# Design review: an antibody Fv against a Marinimicrobia transcriptional repressor

The target was a transcriptional repressor from a Marinimicrobia bacterium, or possibly one domain of it.

Target sequence: MRYSHQREAIKKIVQNTNCHPTADWIYNQTKKIIPNISLGTIYRNLKRLEEEGEMNTIYDGNIARYDWNTESHDHLKCKECGDLVDVHLVQEEFTSKVKRKFKFDVDNVEMTVIGTCSKHA

Starting Fv, heavy and light chains: VH: QVQLVQSGAEVKKPGASVKVSCKAFGYTFTDYLIHWVRQAPGQGLEWVGWIWIDLGFINYAQKFQGRVTMTRDTSISTAYMELSRLRSDDTAVYYCARAPLENMNIALLDYWGQGTMVTVSS VL: DIQMTQSPSSVSASVGDRVTIACRASQSISNELNWYQQRPGKAPQLLIYASSTLHSGVPSRFSGSGSGTDFTLTINSLQPEDFATYYCQQNYGTPTTFGGGTKLEIK

Co-folded model of the target and the binder:
């Protein structure tokens, strides 16, 4: 991927947050550093980072959220507040069973467990 | 222990320039921003600008646009502020302070230098 | 620019008193309000960030509250070392801005 100073700033902003931010959040924060940046530029750079494997897009309904952690992982979603929490739940036994029973070569598993977090239980 | 150590006091004539240094200790210099804030005698705090040490992005208060330059040398963990075309109302104590990038708290000034008195007199 | 208004501009108090300092923003800044203490002849020091979170090493007699436009700093059981000037600062908008300061003097 060709170096872009703006894309590197966007990347570091996302890396240094503890949430799965939306493009609007990233745009508003990046304007604090690059005041004349456009929302279109934000989308183009996020798309480029995703295409190069440096960032994942998570869909929360119709809203895209961005996840710097590109290692395979799963999510817990609180139905009360919508928070997404990273977890590692899928194990090799699960993928092996899919291969055996359906003759299906598994490339990736993405699982979201929907429930109620401790703050709302 | 986090510490910011600034260069010594300066006396300048109107029209001259001043360059103040701020050396960082006790943390990873490139993980932070450095802000410059000044305080005229008996007055409040006035923000001058910041530099993002890692990537070199800068932001200057409009009042100082065209007269201030903020730089850094990461090899010696030192930030600099240069103010040109000095006038008597630039007389102030100039502070450096660091801010984290984490969660975009980029103006959270958690540690400050001791200050550098700059006196501009004819 | 977001303007920060502190009141009062000065306050006189005795050791052991409870003191409250107010800061008002010209628009909502959520909880992005910091407080700094500046003792005479010294650099400012961070006291409270995110409206109510005490910075490491700050005594528990200090507390902050507020959200939106109205914020307060409270000092319970005032100590001799607390006689200083206090500044609020918003970290919400660009540029960051400070309040005018509140000087806390010994009565």
């Amino acid at each position: 991927m060709r170096y872009s100073h703006q894309r590197e700033a966007i990347k570091k902003i996302v890396q240094n947050t503890n949430c799965h931010p939306t493009a609007d959040w990233i745009y508003n924060q990046t304007k604090k550093i690059i005041p004349n940046i456009s929302l279109g530029t934000i989308y183009r750079n996020l798309k480029r980072l995703e295409e190069e494997g440096e960032m994942n897009t998570i869909y929360d309904g119709n809203i895209a959220r961005y996840d710097w952690n590109t290692e395979s992982h799963d999510h817990l979603k609180c139905k009360e507040c919508g928070d997404l929490v990273d977890v590692h739940l899928v194990q090799e036994e699960f993928t092996s069973k899919v291969k055996r029973k359906f003759k299906f070569d598994v490339d990736n598993v993405e699982m979201t467990v929907i429930g109620t977090c401790s703050k709302h239980a | 222990q986090v510490q910011l150590v600034q260069s010594g006091a300066e006396v300048k004539k109107p029209g001259a320039s001043v360059k103040v240094s701020c050396k960082a200790f006790g943390y990873t210099f490139t993980d932070y921003l450095i802000h410059w804030v000044r305080q005229a005698p008996g007055q409040g705090l006035e923000w001058v600008g910041w530099i993002w040490i890692d990537l070199g992005f800068i932001n200057y208060a409009q009042k100082f646009q065209g007269r201030v330059t903020m730089t850094r040398d990461t090899s010696i963990s030192t930030a600099y502020m240069e103010l040109s075309r000095l006038r008597s109302d630039d007389t102030a104590v100039y502070y450096c302070a660091r801010a984290p990038l984490e969660n975009m708290n980029i103006a959270l000034l958690d540690y400050w230098g001791q200050g550098t008195m700059v006196t501009v007199s004819s | 620019d977001i303007q920060m208004t502190q009141s009062p501009s000065s306050v006189s108090a005795s050791v052991g008193d409870r003191v409250t300092i107010a800061c008002r923003a010209s628009q909502s800044i959520s909880n992005e309000l910091n407080w700094y203490q500046q003792r005479p002849g010294k650099a400012p020091q961070l006291l409270i960030y995110a409206s109510s979170t005490l910075h490491s090493g700050v005594p528990s007699r200090f507390s902050g509250s507020g959200s939106g436009t109205d914020f307060t700093l409270t000092i319970n059981s005032l100590q001799p070392e607390d006689f200083a000037t206090y500044y609020c600062q918003q970290n919400y908008g660009t540029p960051t801005t400070f309040g005018g300061g509140t000087k806390l003097e010994i009565k």

The site lay near the target's N-terminus, mostly on helices. It offered a nonpolar patch of Ala9, Ile13, Ile33 and Ile34, along with polar and charged residues including His5, Glu8, Lys12, Asn16, Asn18, Gln29 and Lys32. Binder residues are marked heavy or light here, and numbering is sequential along each chain.

Each candidate carried one swap and was compared with the template, meaning the best design up to that point. All structures and changes in binding came from a computational model, and none was measured.

## The heavy CDR-H2 and CDR-H3 loops

The first candidate had glutamate in place of heavy Asp54, and it was predicted to be a far worse binder than the template. The aspartate, in CDR-H2, had rested against target Lys12 and formed a salt bridge with it. Glutamate kept the charge and added a methylene, so the extra length may have been the problem, but no reliable pose emerged to show how.

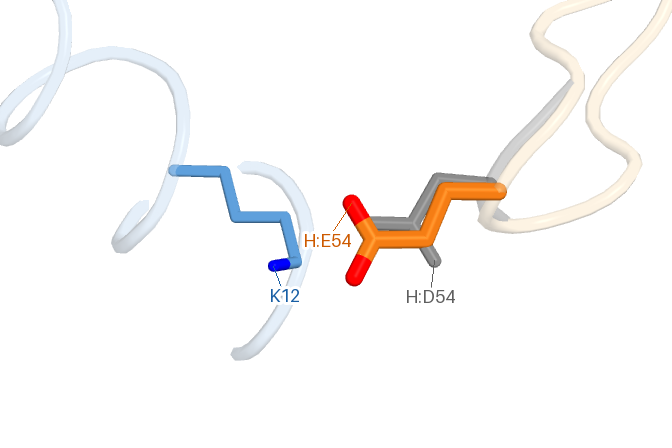
Glutamate in place of heavy Asp54, overlaid on the earlier pose by target Lys12, with the old side chain gray, the new one orange and the target blue. Only one of the repeated predictions is pictured each time, with dashes for its possible hydrogen bonds; some don't hold up in repeat predictions, and the text doesn't count them.

With tyrosine in place of heavy Trp52, binding was expected to weaken. The tryptophan had lain across target Ala9, Lys12 and Ile33. The candidate could not be placed with confidence, though a single ring with a polar hydroxyl would plausibly cover that surface less well than the broad indole.

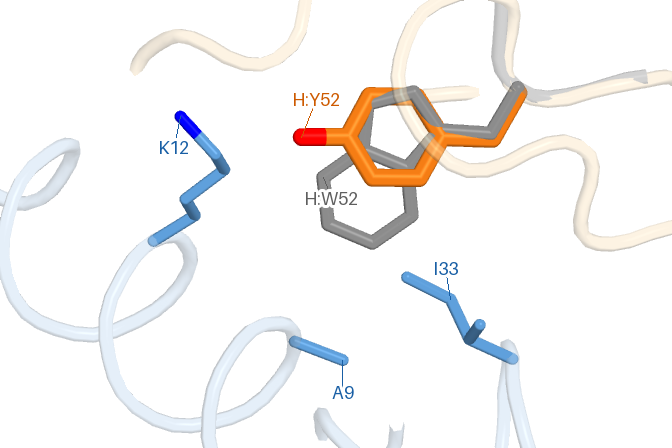
Tyrosine in place of heavy Trp52, overlaid on the earlier pose with target Ala9, Lys12 and Ile33.

With lysine introduced in place of heavy Glu102, in CDR-H3, predicted affinity rose, and this candidate became the template. Both side chains only grazed target Asn16, so the contacts seen here did not explain the gain.

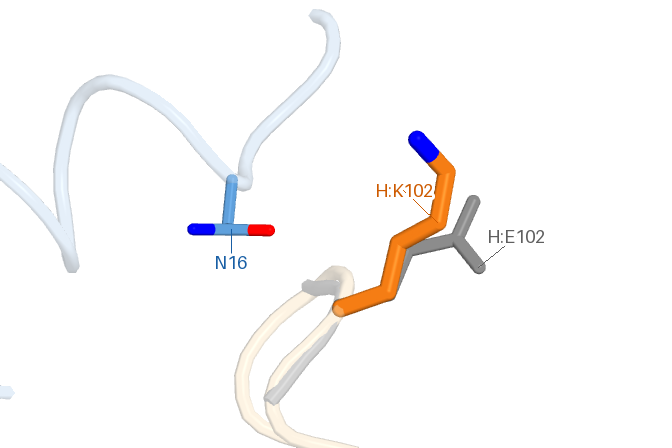
Lysine in place of heavy Glu102, beside target Asn16.

Leucine in place of heavy Phe57 gave, by the model's reckoning, a much weaker binder. The CDR-H2 phenylalanine had packed against target His5, Ala9, Ile33 and Ile34. The new pose was uncertain, but leucine probably lacked the reach and flat face needed to span those residues, despite being hydrophobic too.

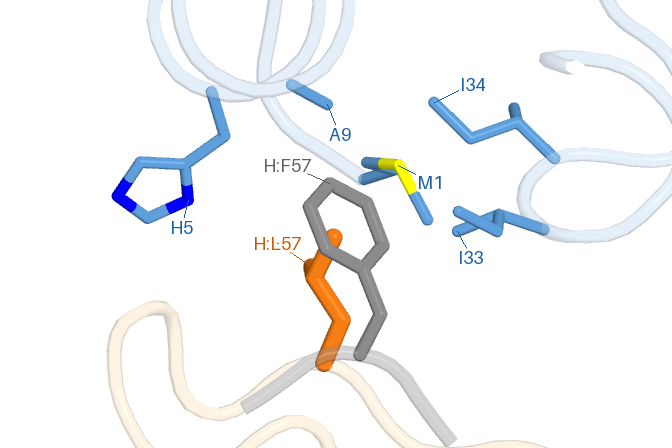
Leucine in place of heavy Phe57, with target Met1, His5, Ala9, Ile33 and Ile34.

## The edge of the interface in CDR-L3 and CDR-H3

For serine in place of light Asn91, in CDR-L3, computed binding improved, and the swap joined heavy Lys102 in the template. The asparagine had brushed target Lys32, whereas serine made no lasting contact with the target. No new interaction accounted for the gain; a smaller residue may simply have let the neighbouring loops settle better.

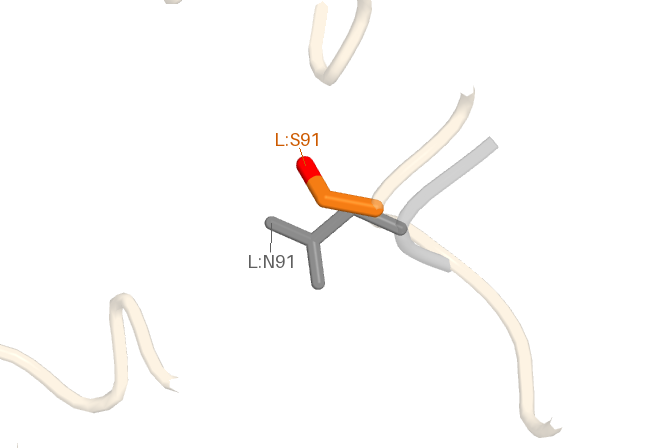
Serine in place of light Asn91, with no target residue near enough to draw.

The candidate with leucine in place of heavy Ala107 was modelled as a far worse binder than the template. This CDR-H3 alanine had no consistent contact with the target, and the leucine version yielded no dependable pose. Any explanation was therefore indirect: the added bulk might have crowded the loop out of shape.

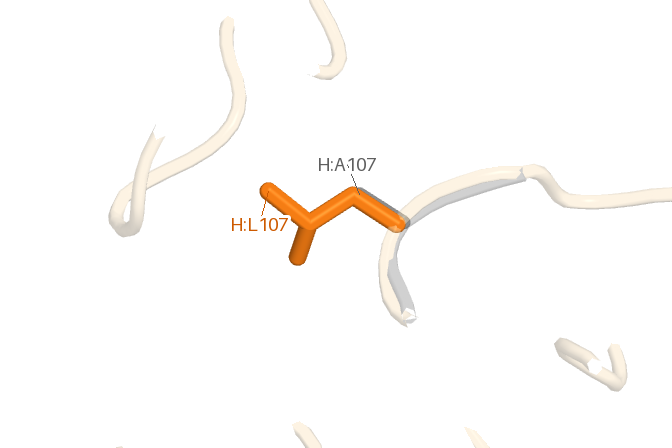
Leucine in place of heavy Ala107, overlaid on the earlier pose, with no target residue close enough to show.

## Heavy-chain packing on the target helices

When leucine was put in place of heavy Met104, the hold on the target was predicted to weaken sharply. The CDR-H3 methionine had nestled among target Ile13, Gln29, Lys32 and Ile33. Its flexible, unbranched chain likely fitted where a branched one could not, although the candidate's pose was too doubtful to confirm this.

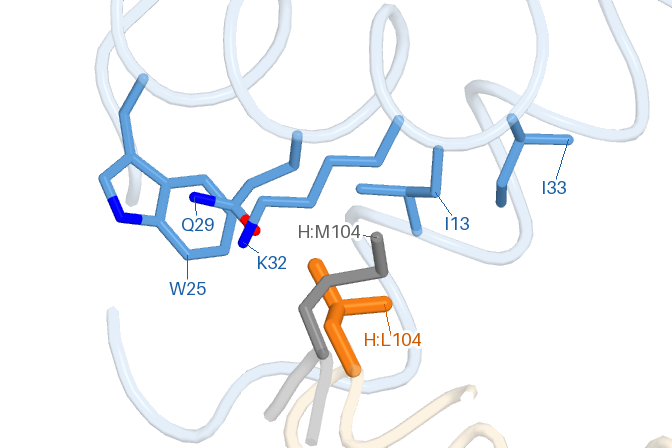
Leucine in place of heavy Met104, among target Ile13, Trp25, Gln29, Lys32 and Ile33.

With valine in place of heavy Leu55, computed affinity fell steeply. The CDR-H2 leucine had made a backbone hydrogen bond to target His5 and packed against Glu8, Ala9 and Lys12. No trustworthy pose was found for valine. Being shorter and branched next to the backbone, it may have fallen short of the helix or strained the loop.

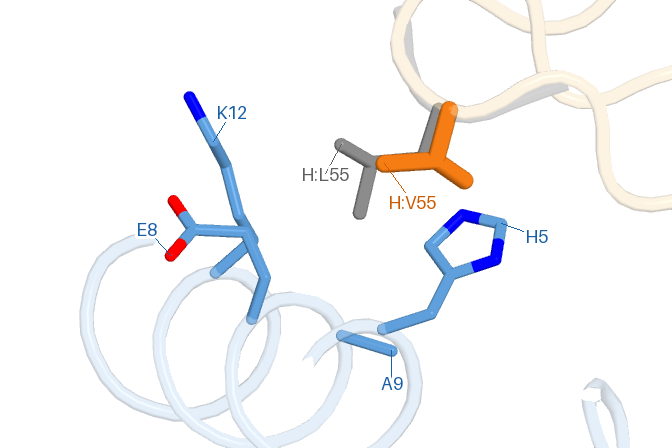
Valine in place of heavy Leu55, overlaid on the earlier pose with target His5, Glu8, Ala9 and Lys12.

## The light chain near target Lys32

Phenylalanine in place of light Tyr92 made, in the model's estimate, about as good a binder as the template, and it was not carried forward. Either ring only skimmed target Lys32, which suggested that the hydroxyl contributed little. Heavy Leu55 lost its packing against target Lys12 at no evident cost.

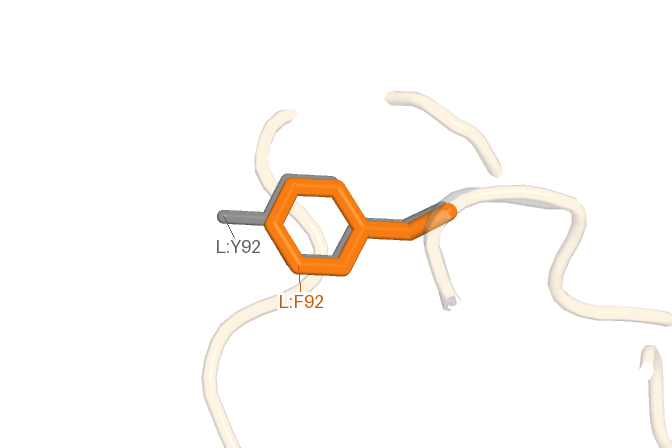
Phenylalanine in place of light Tyr92, with no target residue within drawing range.

For lysine in place of light Glu32, in CDR-L1, predicted binding stayed about the same, and the template was kept. The glutamate had formed a salt bridge with target Lys32 in the starting design, but in this template it scarcely reached that residue. The new lysine made no stable target contact. The charge reversal was probably tolerated because the pairing was already marginal.

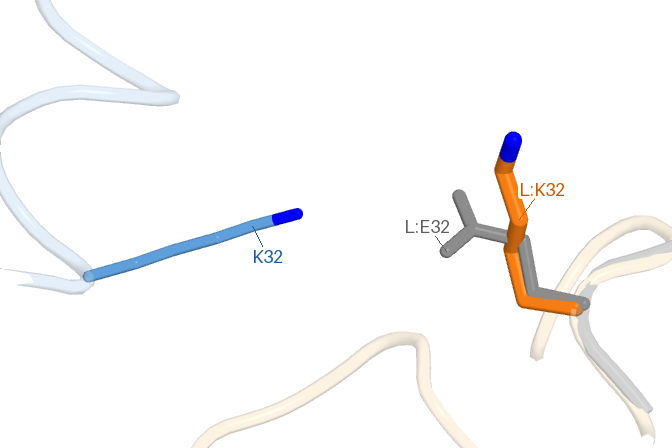
Lysine in place of light Glu32, with target Lys32.

## Polar positions on the heavy chain

Glutamate in place of heavy Asp54 was tried again, now on the updated template, and was predicted to be a worse binder. Here the aspartate had made only the salt bridge with target Lys12. Glutamate kept the bridge and also packed against the lysine, while heavy Leu55 lost its own contact there. That loss had seemed harmless with light Phe92, so it was not a sufficient explanation. Still, both attempts pointed to a preference for the shorter acid.

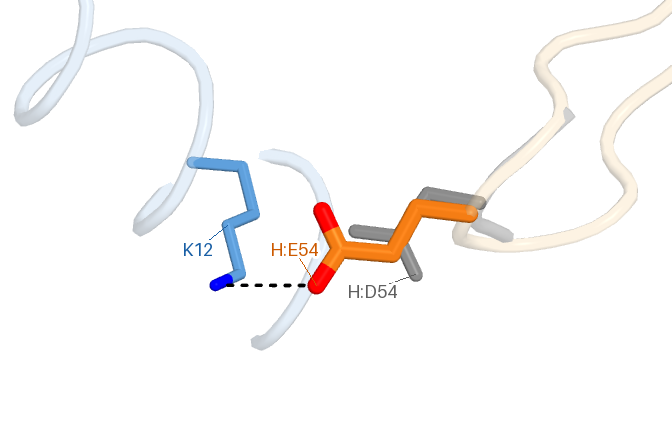
Glutamate in place of heavy Asp54, beside target Lys12.

With serine in place of heavy Lys102, binding was expected to weaken greatly. In this template the lysine formed a hydrogen bond to target Asn18, while serine, like the original glutamate, merely grazed Asn16. The benefit of lysine thus seemed to involve a long side chain able to donate a hydrogen bond, beyond just the removal of a negative charge.

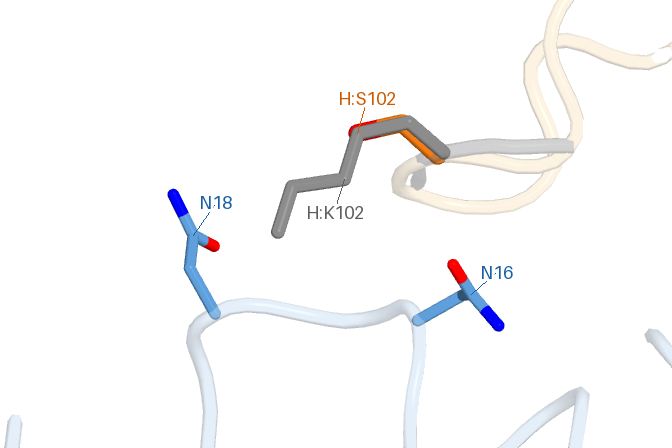
Serine in place of heavy Lys102, with target Asn16 and Asn18.

With glutamate introduced in place of heavy Asn59, in CDR-H2, modelled affinity dropped a long way. The asparagine had lightly touched target Lys32. Glutamate formed no salt bridge with that lysine, nor any steady target contact, and heavy Ile106 stopped packing against it. An unpaired charge near the interface may have been costly.

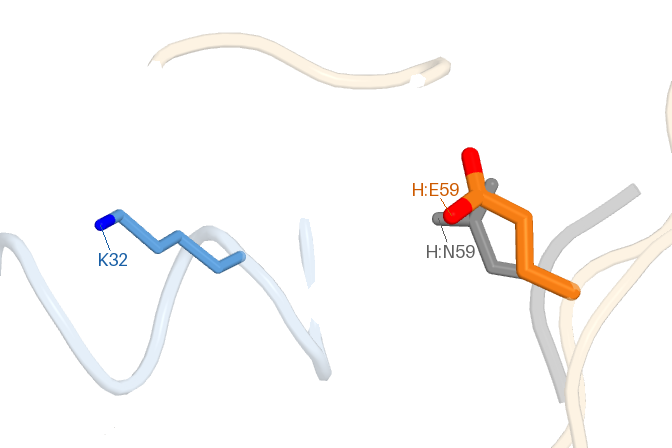
Glutamate in place of heavy Asn59, with target Lys32.

## Across the heavy-chain loops

Phenylalanine in place of heavy Leu33 gave a stronger binder by the model's reckoning, and this candidate became the template. The CDR-H1 leucine had made no persistent target contact, but the larger ring reached target Ile33, which heavy Trp50, Trp52 and Phe57 also touched. Fuller burial of that isoleucine was the likely benefit. Heavy Ile106 again lost its packing against target Lys32, so that loss alone was unlikely to explain the heavy Glu59 result.

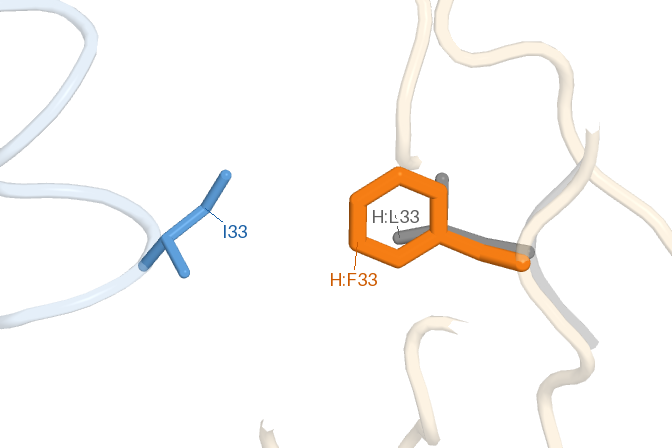
Phenylalanine in place of heavy Leu33, beside target Ile33.

For histidine in place of heavy Asn103, computed binding was essentially unchanged, and the asparagine stayed. Both residues made a backbone-to-backbone hydrogen bond with target Asn16, an interaction that needs no particular side chain. Histidine traded a hydrogen bond to the backbone of target Asn18 for packing against that residue, apparently an even exchange.

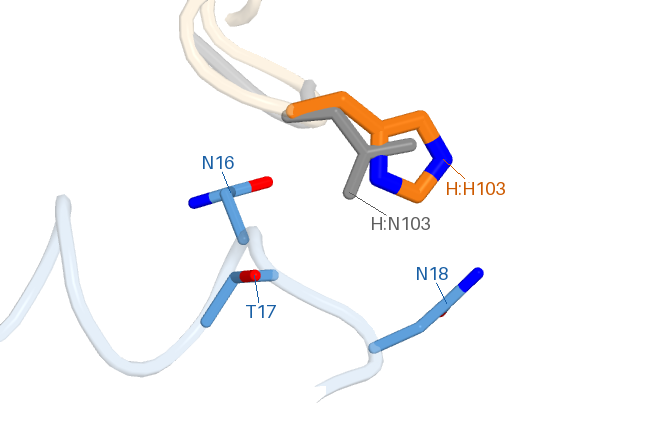
Histidine in place of heavy Asn103, with target Asn16, Thr17 and Asn18.

The candidate with histidine in place of heavy Leu55 was predicted to bind far worse than the template. The Fv took a different pose, in which histidine kept neither the backbone bond to target His5 nor the packing against Glu8, Ala9 and Lys12. Taken with valine, this suggested that the position needed both the shape and the nonpolar character of leucine.

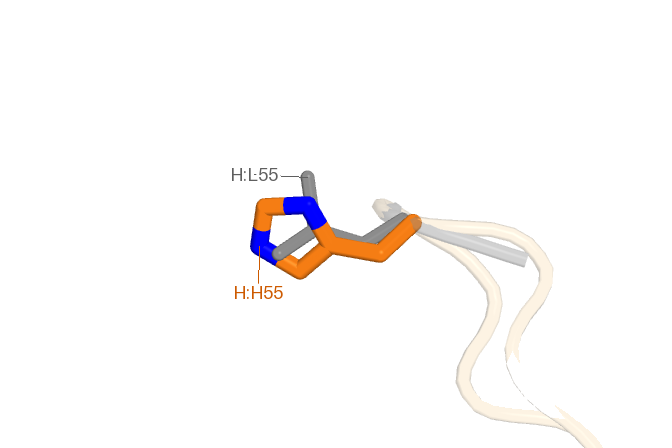
Histidine in place of heavy Leu55, with the old binder overlaid on the new pose and no target residue near enough to draw.

## The interface as a whole

The best design carried heavy Phe33, heavy Lys102 and light Ser91. It was predicted to bind far better than the starting Fv, and its interface was modelled with confidence.

Final Fv: VH: QVQLVQSGAEVKKPGASVKVSCKAFGYTFTDYFIHWVRQAPGQGLEWVGWIWIDLGFINYAQKFQGRVTMTRDTSISTAYMELSRLRSDDTAVYYCARAPLKNMNIALLDYWGQGTMVTVSS VL: DIQMTQSPSSVSASVGDRVTIACRASQSISNELNWYQQRPGKAPQLLIYASSTLHSGVPSRFSGSGSGTDFTLTINSLQPEDFATYYCQQSYGTPTTFGGGTKLEIK

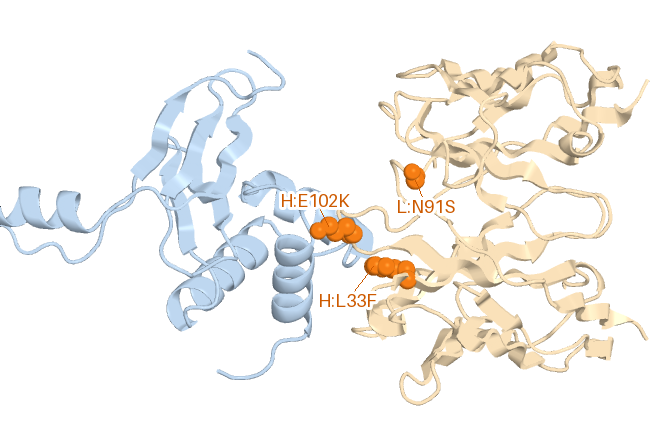
The final complex, with the target pale blue, the binder pale orange and the side chains that differ from the start as orange spheres.

The predictions favored an interface carried by the heavy chain. Aromatic rings at heavy Phe33, Trp50, Trp52 and Phe57 gathered around target Ile33, with the latter two also covering Ala9. Heavy Leu55 and Leu101 supplied aliphatic packing around target Lys12, and the flexible heavy Met104 lay against target Ile13 and Gln29. The preferred polar partners were a short acid at heavy 54 for target Lys12, lysine at heavy 102 for target Asn18, and a backbone bond from heavy 103, as asparagine or histidine, to target Asn16.

On the light chain, the model preferred serine to asparagine at position 91 and tolerated the swaps tried at 32 and 92. On the heavy chain, it disfavored smaller side chains at 52 and 57, valine or histidine at 55, glutamate at 54 or 59, serine or glutamate at 102, and leucine at 104 or 107. At the main packing positions, even chemically conservative swaps lowered predicted binding, so side-chain shape appeared to matter as well as chemical class.